A surface that mixes charged side chains, exposed nonpolar groups and strand backbone poses an awkward chemical problem: a binder has to cover the greasy parts without leaving nearby polar groups stripped of water and unpaired. Our example is ribosome-binding factor A from an unclassified Candidatus Omnitrophota bacterium, possibly just one domain of it. Nothing here is measured; every structure and every effect on binding is a prediction.

Target sequence: MQGKRIERVATLVKHELGEALTKRLRDPRIGFVTVTEVKLSDDLKYAQVFYSVLGTDEEKQNTAKGLKKARGFLQHELAIALKLRLTPHLTFVLDSSLDQGMKIDRILKSIHEENTVEKQCLIP

Starting design, an 88-residue minibinder: SEPRRLIRKNKRLMKKLMKLIKKSKGRTRSMYMDLYKKSEKHLSKLEKELDKVENDPKKAKELASILKQLKDAVYVLRVHIKDIKALQ

Backbone model:
Amino acid sequence: MQGKRIERVATLVKHELGEALTKRLRDPRIGFVTVTEVKLSDDLKYAQVFYSVLGTDEEKQNTAKGLKKARGFLQHELAIALKLRLTPHLTFVLDSSLDQGMKIDRILKSIHEENTVEKQCLIP
Amino acid sequence: SEPRRLIRKNKRLMKKLMKLIKKSKGRTRSMYMDLYKKSEKHLSKLEKELDKVENDPKKAKELASILKQLKDAVYVLRVHIKDIKALQ
């Protein structure tokens, strides 16, 4: 029962943070960021916000700094949007694409081998 | 080439995302349209950068960075497609 409530709140937090980052937050340090997952503590006091950044490693580092600075703003936006008495404390975690990247790499290697002739024509 | 195949994959995923955006309304449509436009701009930038470095062995680090960003963009587009489907 409580696990399903936590999942529903996590989904709402993910959605509202995504919208706030896309529409309302204007910090030049924050690049092209996507919230990929939200994990809430059982007592709803803490949220791990997993995010990905489309950009260079420098842009990822700058985004991490910008998100730390924007934490209070984002917590305020959540409180308003979800009408929560207690807004979870946000911790931002850069989402590793390693697991997804390794799976993608294997698929792309298979495609590459199938298109070896085309690649050779592109690299005379 | 691997970067060119990733660009094509990104373009296919963007077309799929756009079809889903067209089925959505209100805040959802507006939010994902903005995300689509940012992805399009990012991909276009990477494609132009790739044109400059693809065949230059002195630019191997730049090529590796472009490749990583193309892979990350595939992942992000898949997240967007999953999320927008859940809202429909």

The binder uses its second and third helices. The second runs from the target's helical Glu16, Glu19 and Lys23 to its loop residues Phe32 and Leu54. The third crosses the target's strand residues Thr34 and Thr36, with salt bridges to Lys14, Asp57 and Lys60. Each variant is built on the best design so far, called the reference, and compared with it. Swaps always name binder positions.

We begin with p.Asp34Asn, p.His42Asp and p.Lys68Trp, for which the affinity annotation is a large predicted decline. In the reference, binder Asp34 and Lys68 form salt bridges with target Lys23 and Asp57, while binder His42 rests against target Phe32 and Leu54. The variant has no reliable docking arrangement. Removing two ion pairs and placing a carboxylate beside nonpolar groups could each be costly, but we cannot separate them.

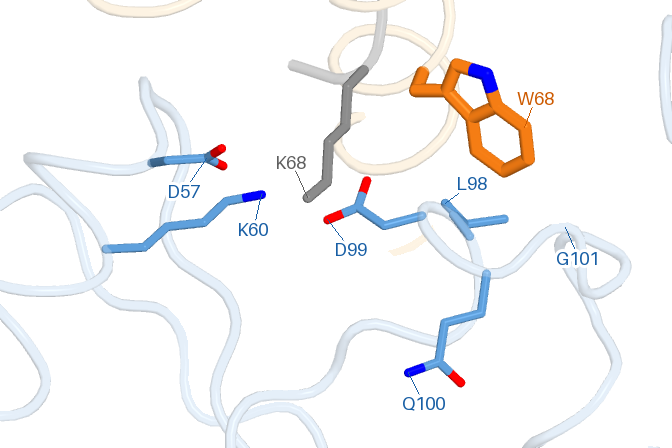
The p.Lys68Trp swap near target Asp57 and Lys60, with the old side chain in gray, the new one in orange and target residues in blue. Each close-up shows one of several predicted models, with close polar atoms joined by dashes; the text goes by what most predictions agree on, which may be fewer bonds.

With p.Tyr75Phe and p.Asp83Tyr introduced, predicted affinity falls sharply. Phe75 still lies against target Asp95 but lacks the hydroxyl that hydrogen-bonded to it. Tyr83 reaches the backbone of target Thr36, yet replaces a salt bridge to target Lys14 with packing. The binder's second helix also loses its salt bridge to target Lys23 and some contact with Phe32.

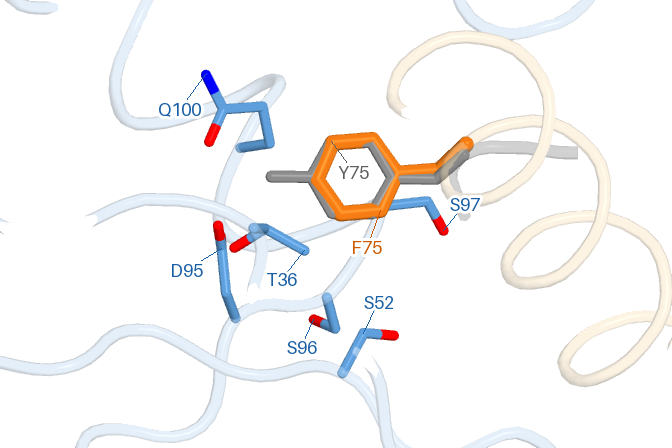
The p.Tyr75Phe swap among target Thr36, Asp95 and Gln100.

What p.Ala73Thr does, basically, is leave predicted binding as it was. Both side chains touch target Leu54 from the third helix, so there appears to be room for a slightly larger group, with no evident benefit.

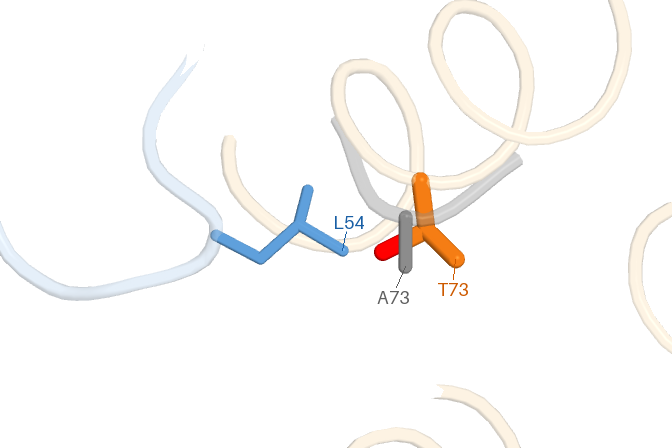
The p.Ala73Thr swap beside target Leu54.

For p.Asp34Gln, p.Lys38Leu and p.Ala73Tyr, the annotation is a steep decline in computed affinity. The binder cannot be placed with confidence. Neutral glutamine cannot reproduce the salt bridge to target Lys23, though the altered shapes facing target Phe32 and Leu54 may also matter.

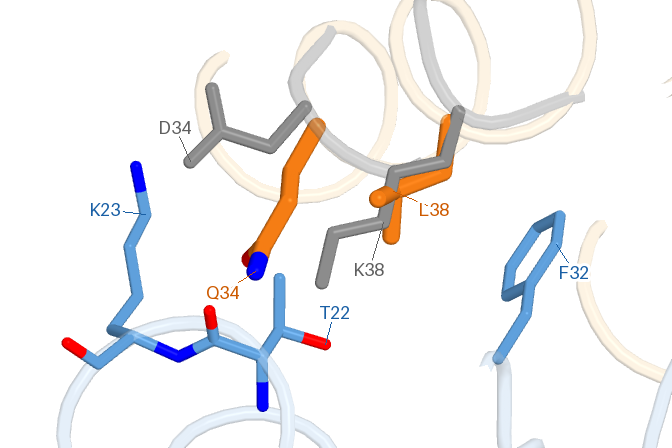
The p.Lys38Leu and p.Asp34Gln swaps, overlaid on the reference pose, with target Thr22, Lys23 and Phe32.

With p.Lys71Arg in place, modelled affinity holds steady. Lys71, on the third helix, has no consistent partner on the target, whereas arginine reaches target Leu98. An extra contact need not bring an advantage, and the starting design remains the reference.

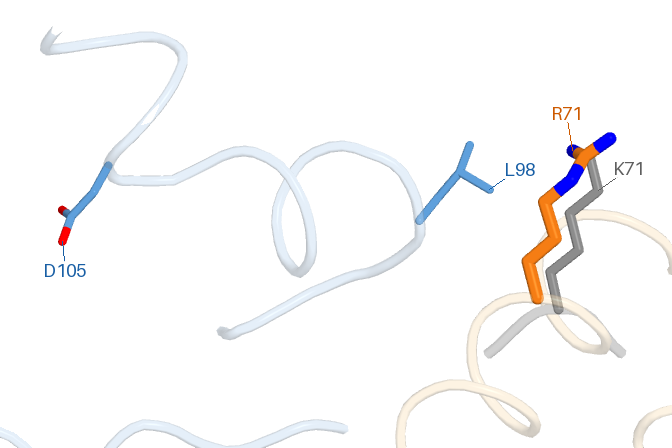
The p.Lys71Arg swap near target Leu98 and Asp105.

What p.Lys38Tyr and p.Lys45Tyr do together is reduce predicted binding. Tyr38 adds target Leu54 to the old contact with Phe32, while position 45 goes from grazing target Glu59 to having no regular partner. Binder Leu35 gains target Phe32, but binder Ser39 loses it, and binder Met31 leaves target Gly18 and Glu19. The added bulk may redistribute packing more than it improves it.

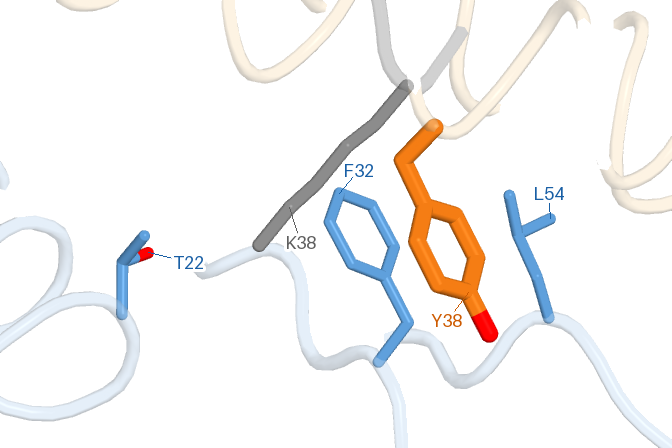
The p.Lys38Tyr swap with target Thr22, Phe32 and Leu54.

The annotation for p.Arg27Tyr, p.Val79Thr and p.His80Ser is a large drop in predicted affinity. Tyr27 merely lies against target Glu19, where arginine paired with both Glu16 and Glu19. Thr79 keeps contact with target Thr36, but the short Ser80 loses target Thr34. The binder shifts and its salt bridge to target Lys23 breaks, so both helices give something up.

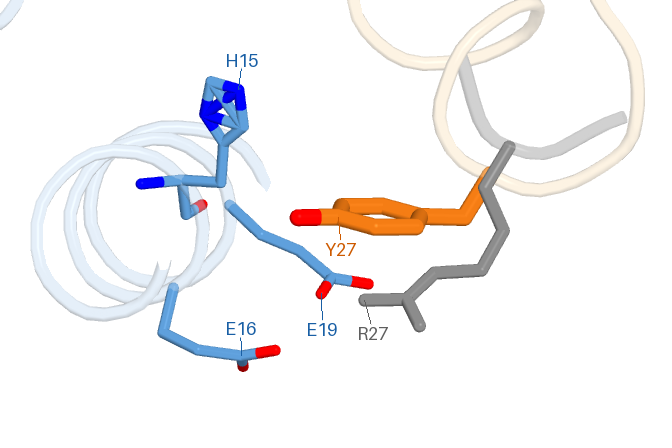
The p.Arg27Tyr swap facing target His15, Glu16 and Glu19.

With p.Arg5Leu and p.Val79Asn introduced, computed affinity falls. Position 5, on the first helix, has no lasting target contact in either form. Asn79 stays against target Thr36 and adds a hydrogen bond to its backbone, but the binder loses its salt bridge to target Lys23 and some packing on Phe32 and Leu54. The new bond may not repay those losses.

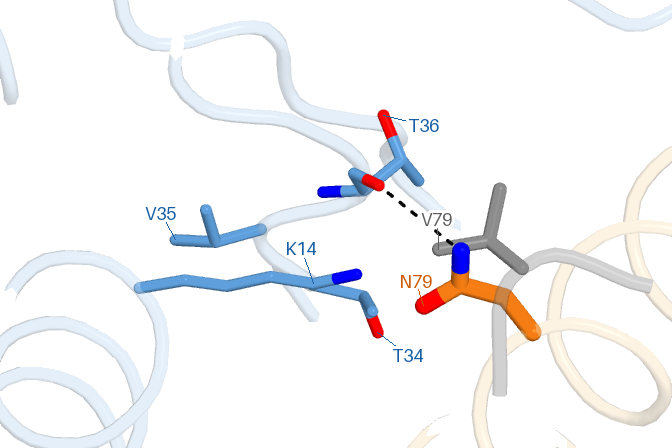
The p.Val79Asn swap beside target Lys14, Thr34, Val35 and Thr36.

What p.Asp34Ala and p.Lys38Met do is greatly reduce predicted binding. No dependable pose emerges. Methionine could in principle cover target Phe32 as the lysine chain does, but alanine offers target Lys23 no charge. Every swap of binder Asp34 so far accompanies an uncertain pose, which casts suspicion on it, although none is tested alone.

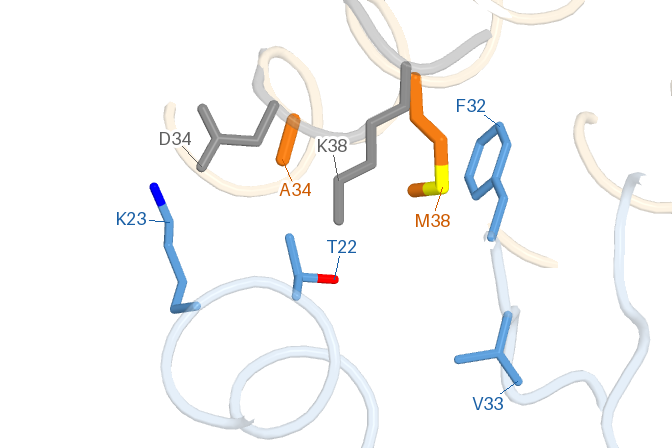
The p.Lys38Met and p.Asp34Ala swaps, superimposed on the reference pose, with target Thr22, Lys23, Phe32 and Val33.

For p.Lys71Asn, the annotation is a severe decline in modelled affinity. Neither side chain holds a target contact, yet the binder docks differently, so the contacts do not explain the result. Since arginine is tolerated here, positive charge or helix stability may matter; asparagine is a comparatively poor helix former.

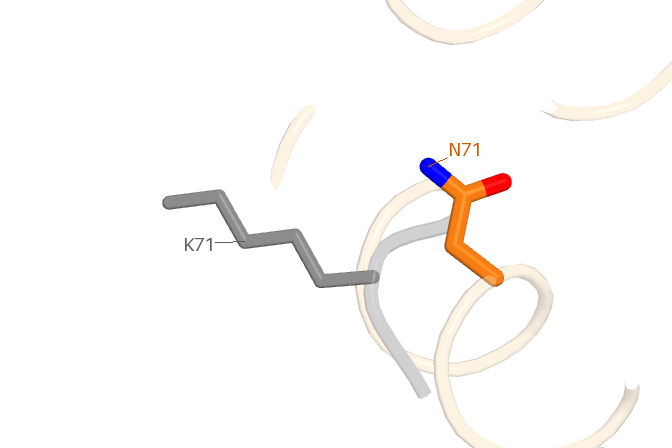
The p.Lys71Asn swap, with the old binder laid onto the new pose and no target residue close enough to draw.

With p.His80Ile and p.Asp83Met introduced, expected affinity falls a long way. In the reference, these third-helix residues pack against target Thr34 and pair with target Lys14, respectively. The variant's placement is too uncertain to read contacts from, but a wholly nonpolar pair would leave that lysine without its countercharge.

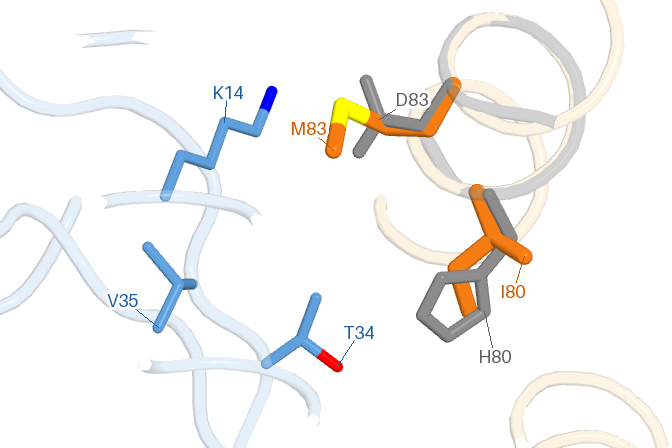
The p.Asp83Met and p.His80Ile swaps, overlaid on the reference pose, near target Lys14, Thr34 and Val35.

The basic effect of p.Ser30Thr and p.Ala73Arg is to leave predicted binding about where it was. Thr30 only brushes target Lys23, to which serine hydrogen-bonded, and Arg73 keeps the contact with target Leu54 as the pose shifts. Both positions seem accommodating, unless their effects cancel.

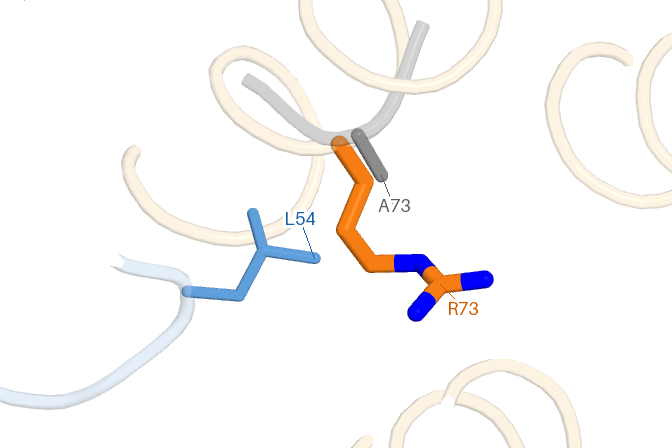
The p.Ala73Arg swap next to target Leu54.

The annotation for p.His42Asn and p.Ala73Leu is a decline in predicted affinity. Asn42 retains target Phe32 but loses Leu54, which Leu73 touches as alanine did. Binder Ser39 also leaves target Phe32, while binder Asp83 gains target His15. Thinner coverage of the nonpolar patch is a plausible cause, though neither swap is isolated.

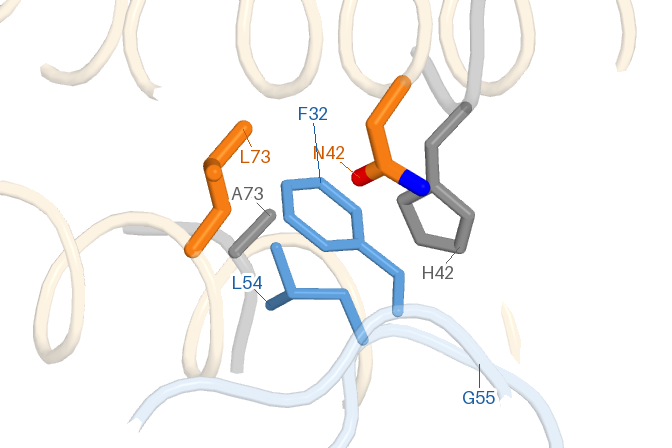
The p.His42Asn and p.Ala73Leu swaps around target Phe32, Leu54 and Gly55.

With p.Lys82Arg introduced, predicted affinity rises. Lys82, late in the third helix, has no stable target partner, but arginine hydrogen-bonds to the backbone of target Thr36. Its long reach and multiple donors suit an exposed strand, apparently outweighing the like charge of nearby target Lys14 and the loss of binder His42's contact with target Phe32. This variant becomes the reference.

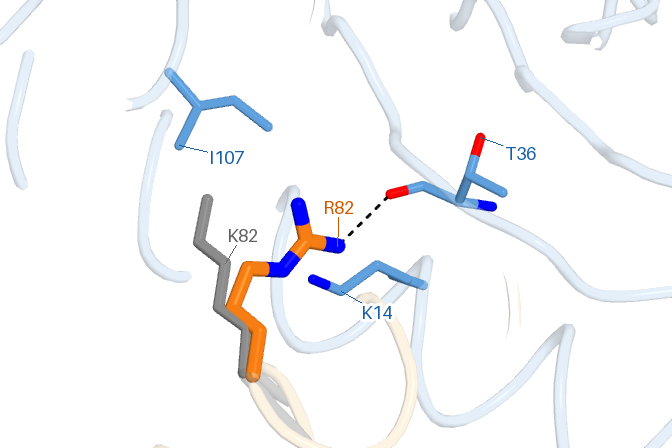
The p.Lys82Arg swap with target Lys14, Thr36 and Ile107.

What p.Val79Ser does is sharply reduce computed binding. Valine sits against target Thr36, which the smaller, polar serine scarcely reaches, and binder Ala73 loses target Leu54. This lone swap suggests a need for nonpolar bulk at position 79, consistent with the threonine and asparagine variants. Valine stays.

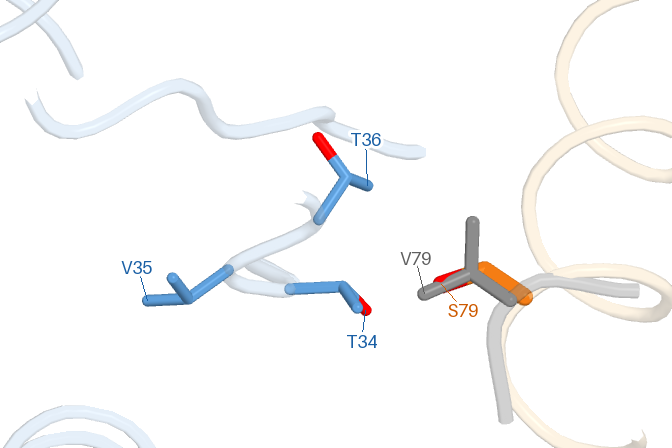
The p.Val79Ser swap opposite target Thr34, Val35 and Thr36.

For p.Met31Tyr and p.Lys38Met, the annotation is an improvement in predicted affinity. Tyr31 covers target Gly18 and Glu19 as methionine did; glycine leaves a flat spot on a helix that may suit a ring. Met38 meets target Phe32 without lysine's charge. Binder Lys41 and His42 gain contact with that phenylalanine, while binder Ala73 loses target Leu54. Both swaps enter the reference and share the credit. Methionine is evidently tolerable at 38, which points further toward p.Asp34Ala as the trouble in their earlier pairing.

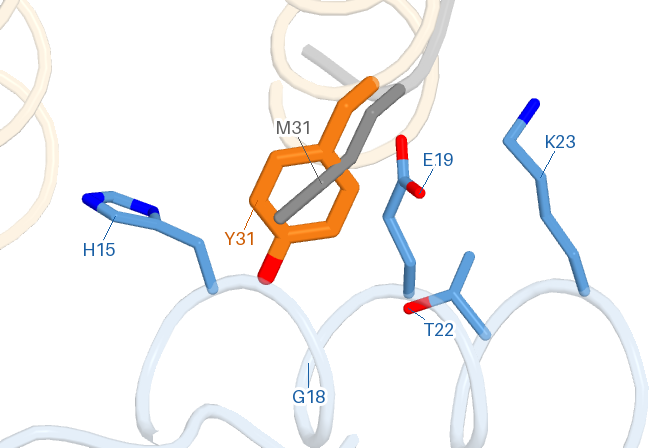
The p.Met31Tyr swap against target Gly18, Glu19 and Thr22.

With p.Leu35Arg, p.Ser39Met and p.Asp72Glu introduced, modelled affinity rises. Leu35 hardly meets target Thr22, whereas Arg35 packs against target Thr22 and Phe32 and hydrogen-bonds to Thr22, Thr34 and the Val33 backbone. Met39 turns a glancing contact with target Leu54 into packing on both Leu54 and Phe32. Glu72 preserves the salt bridge to target Lys60 and reaches Leu98. Binder Ala73 regains target Leu54, although binder Lys41, Gln69 and His80 lose target Phe32, Thr56 and Thr34, respectively. The longer side chains plausibly fill gaps, and all three are kept without our knowing their separate contributions.

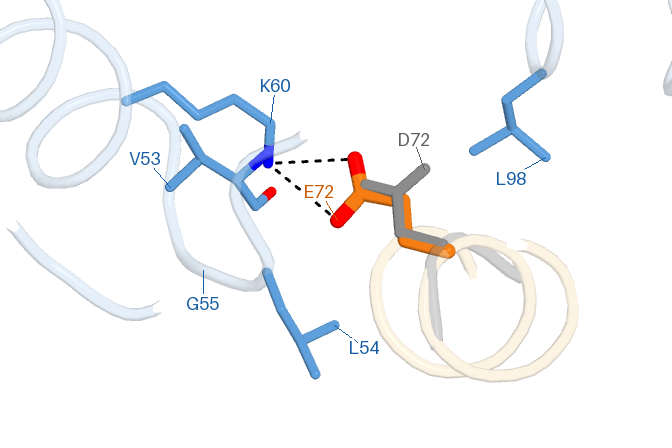
The p.Asp72Glu swap near target Leu54, Lys60 and Leu98, with the old binder laid onto the new pose.

This variant is the best overall. It carries p.Met31Tyr, p.Leu35Arg, p.Lys38Met, p.Ser39Met, p.Asp72Glu and p.Lys82Arg, has a confidently modelled interface, and is predicted to bind far better than the starting design.

Final design: SEPRRLIRKNKRLMKKLMKLIKKSKGRTRSYYMDRYKMMEKHLSKLEKELDKVENDPKKAKELASILKQLKEAVYVLRVHIRDIKALQ

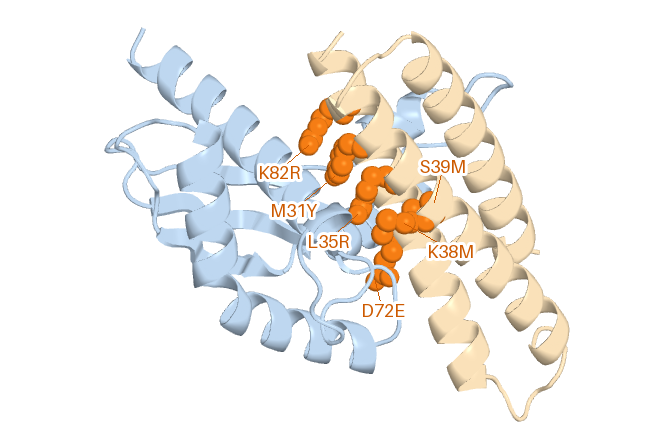
The whole final complex, with the target in pale blue, the binder in pale orange and side chains that differ from the start as orange spheres.

What does this target want? The predictions favor nonpolar cover for its Phe32 and Leu54, supplied by binder Met38, Met39 and His42, with Tyr31 over target Gly18 and valines at 76 and 79 against target Thr34 and Thr36. They also favor long hydrogen-bond donors aimed at the strand backbone: binder Arg35 at target Val33, and binder Arg82 at target Thr36, with a further salt bridge to Glu37 in the final model.

Around that center, the favored design matches charges. Binder Arg27 meets target Glu16 and Glu19, and binder Lys68 meets target Asp57. Binder carboxylates at 34, 72 and 83 meet target Lys23, Lys60 and Lys14, while the hydroxyl of binder Tyr75 serves target Asp95. Binder position 73 appears comparatively permissive.

The clearest predicted penalties, each from a single swap, come from serine at binder position 79 and asparagine at 71. Combined swaps also argue, less directly, against neutralizing binder Arg27, Asp34 or Asp83, or replacing the histidines at 42 and 80.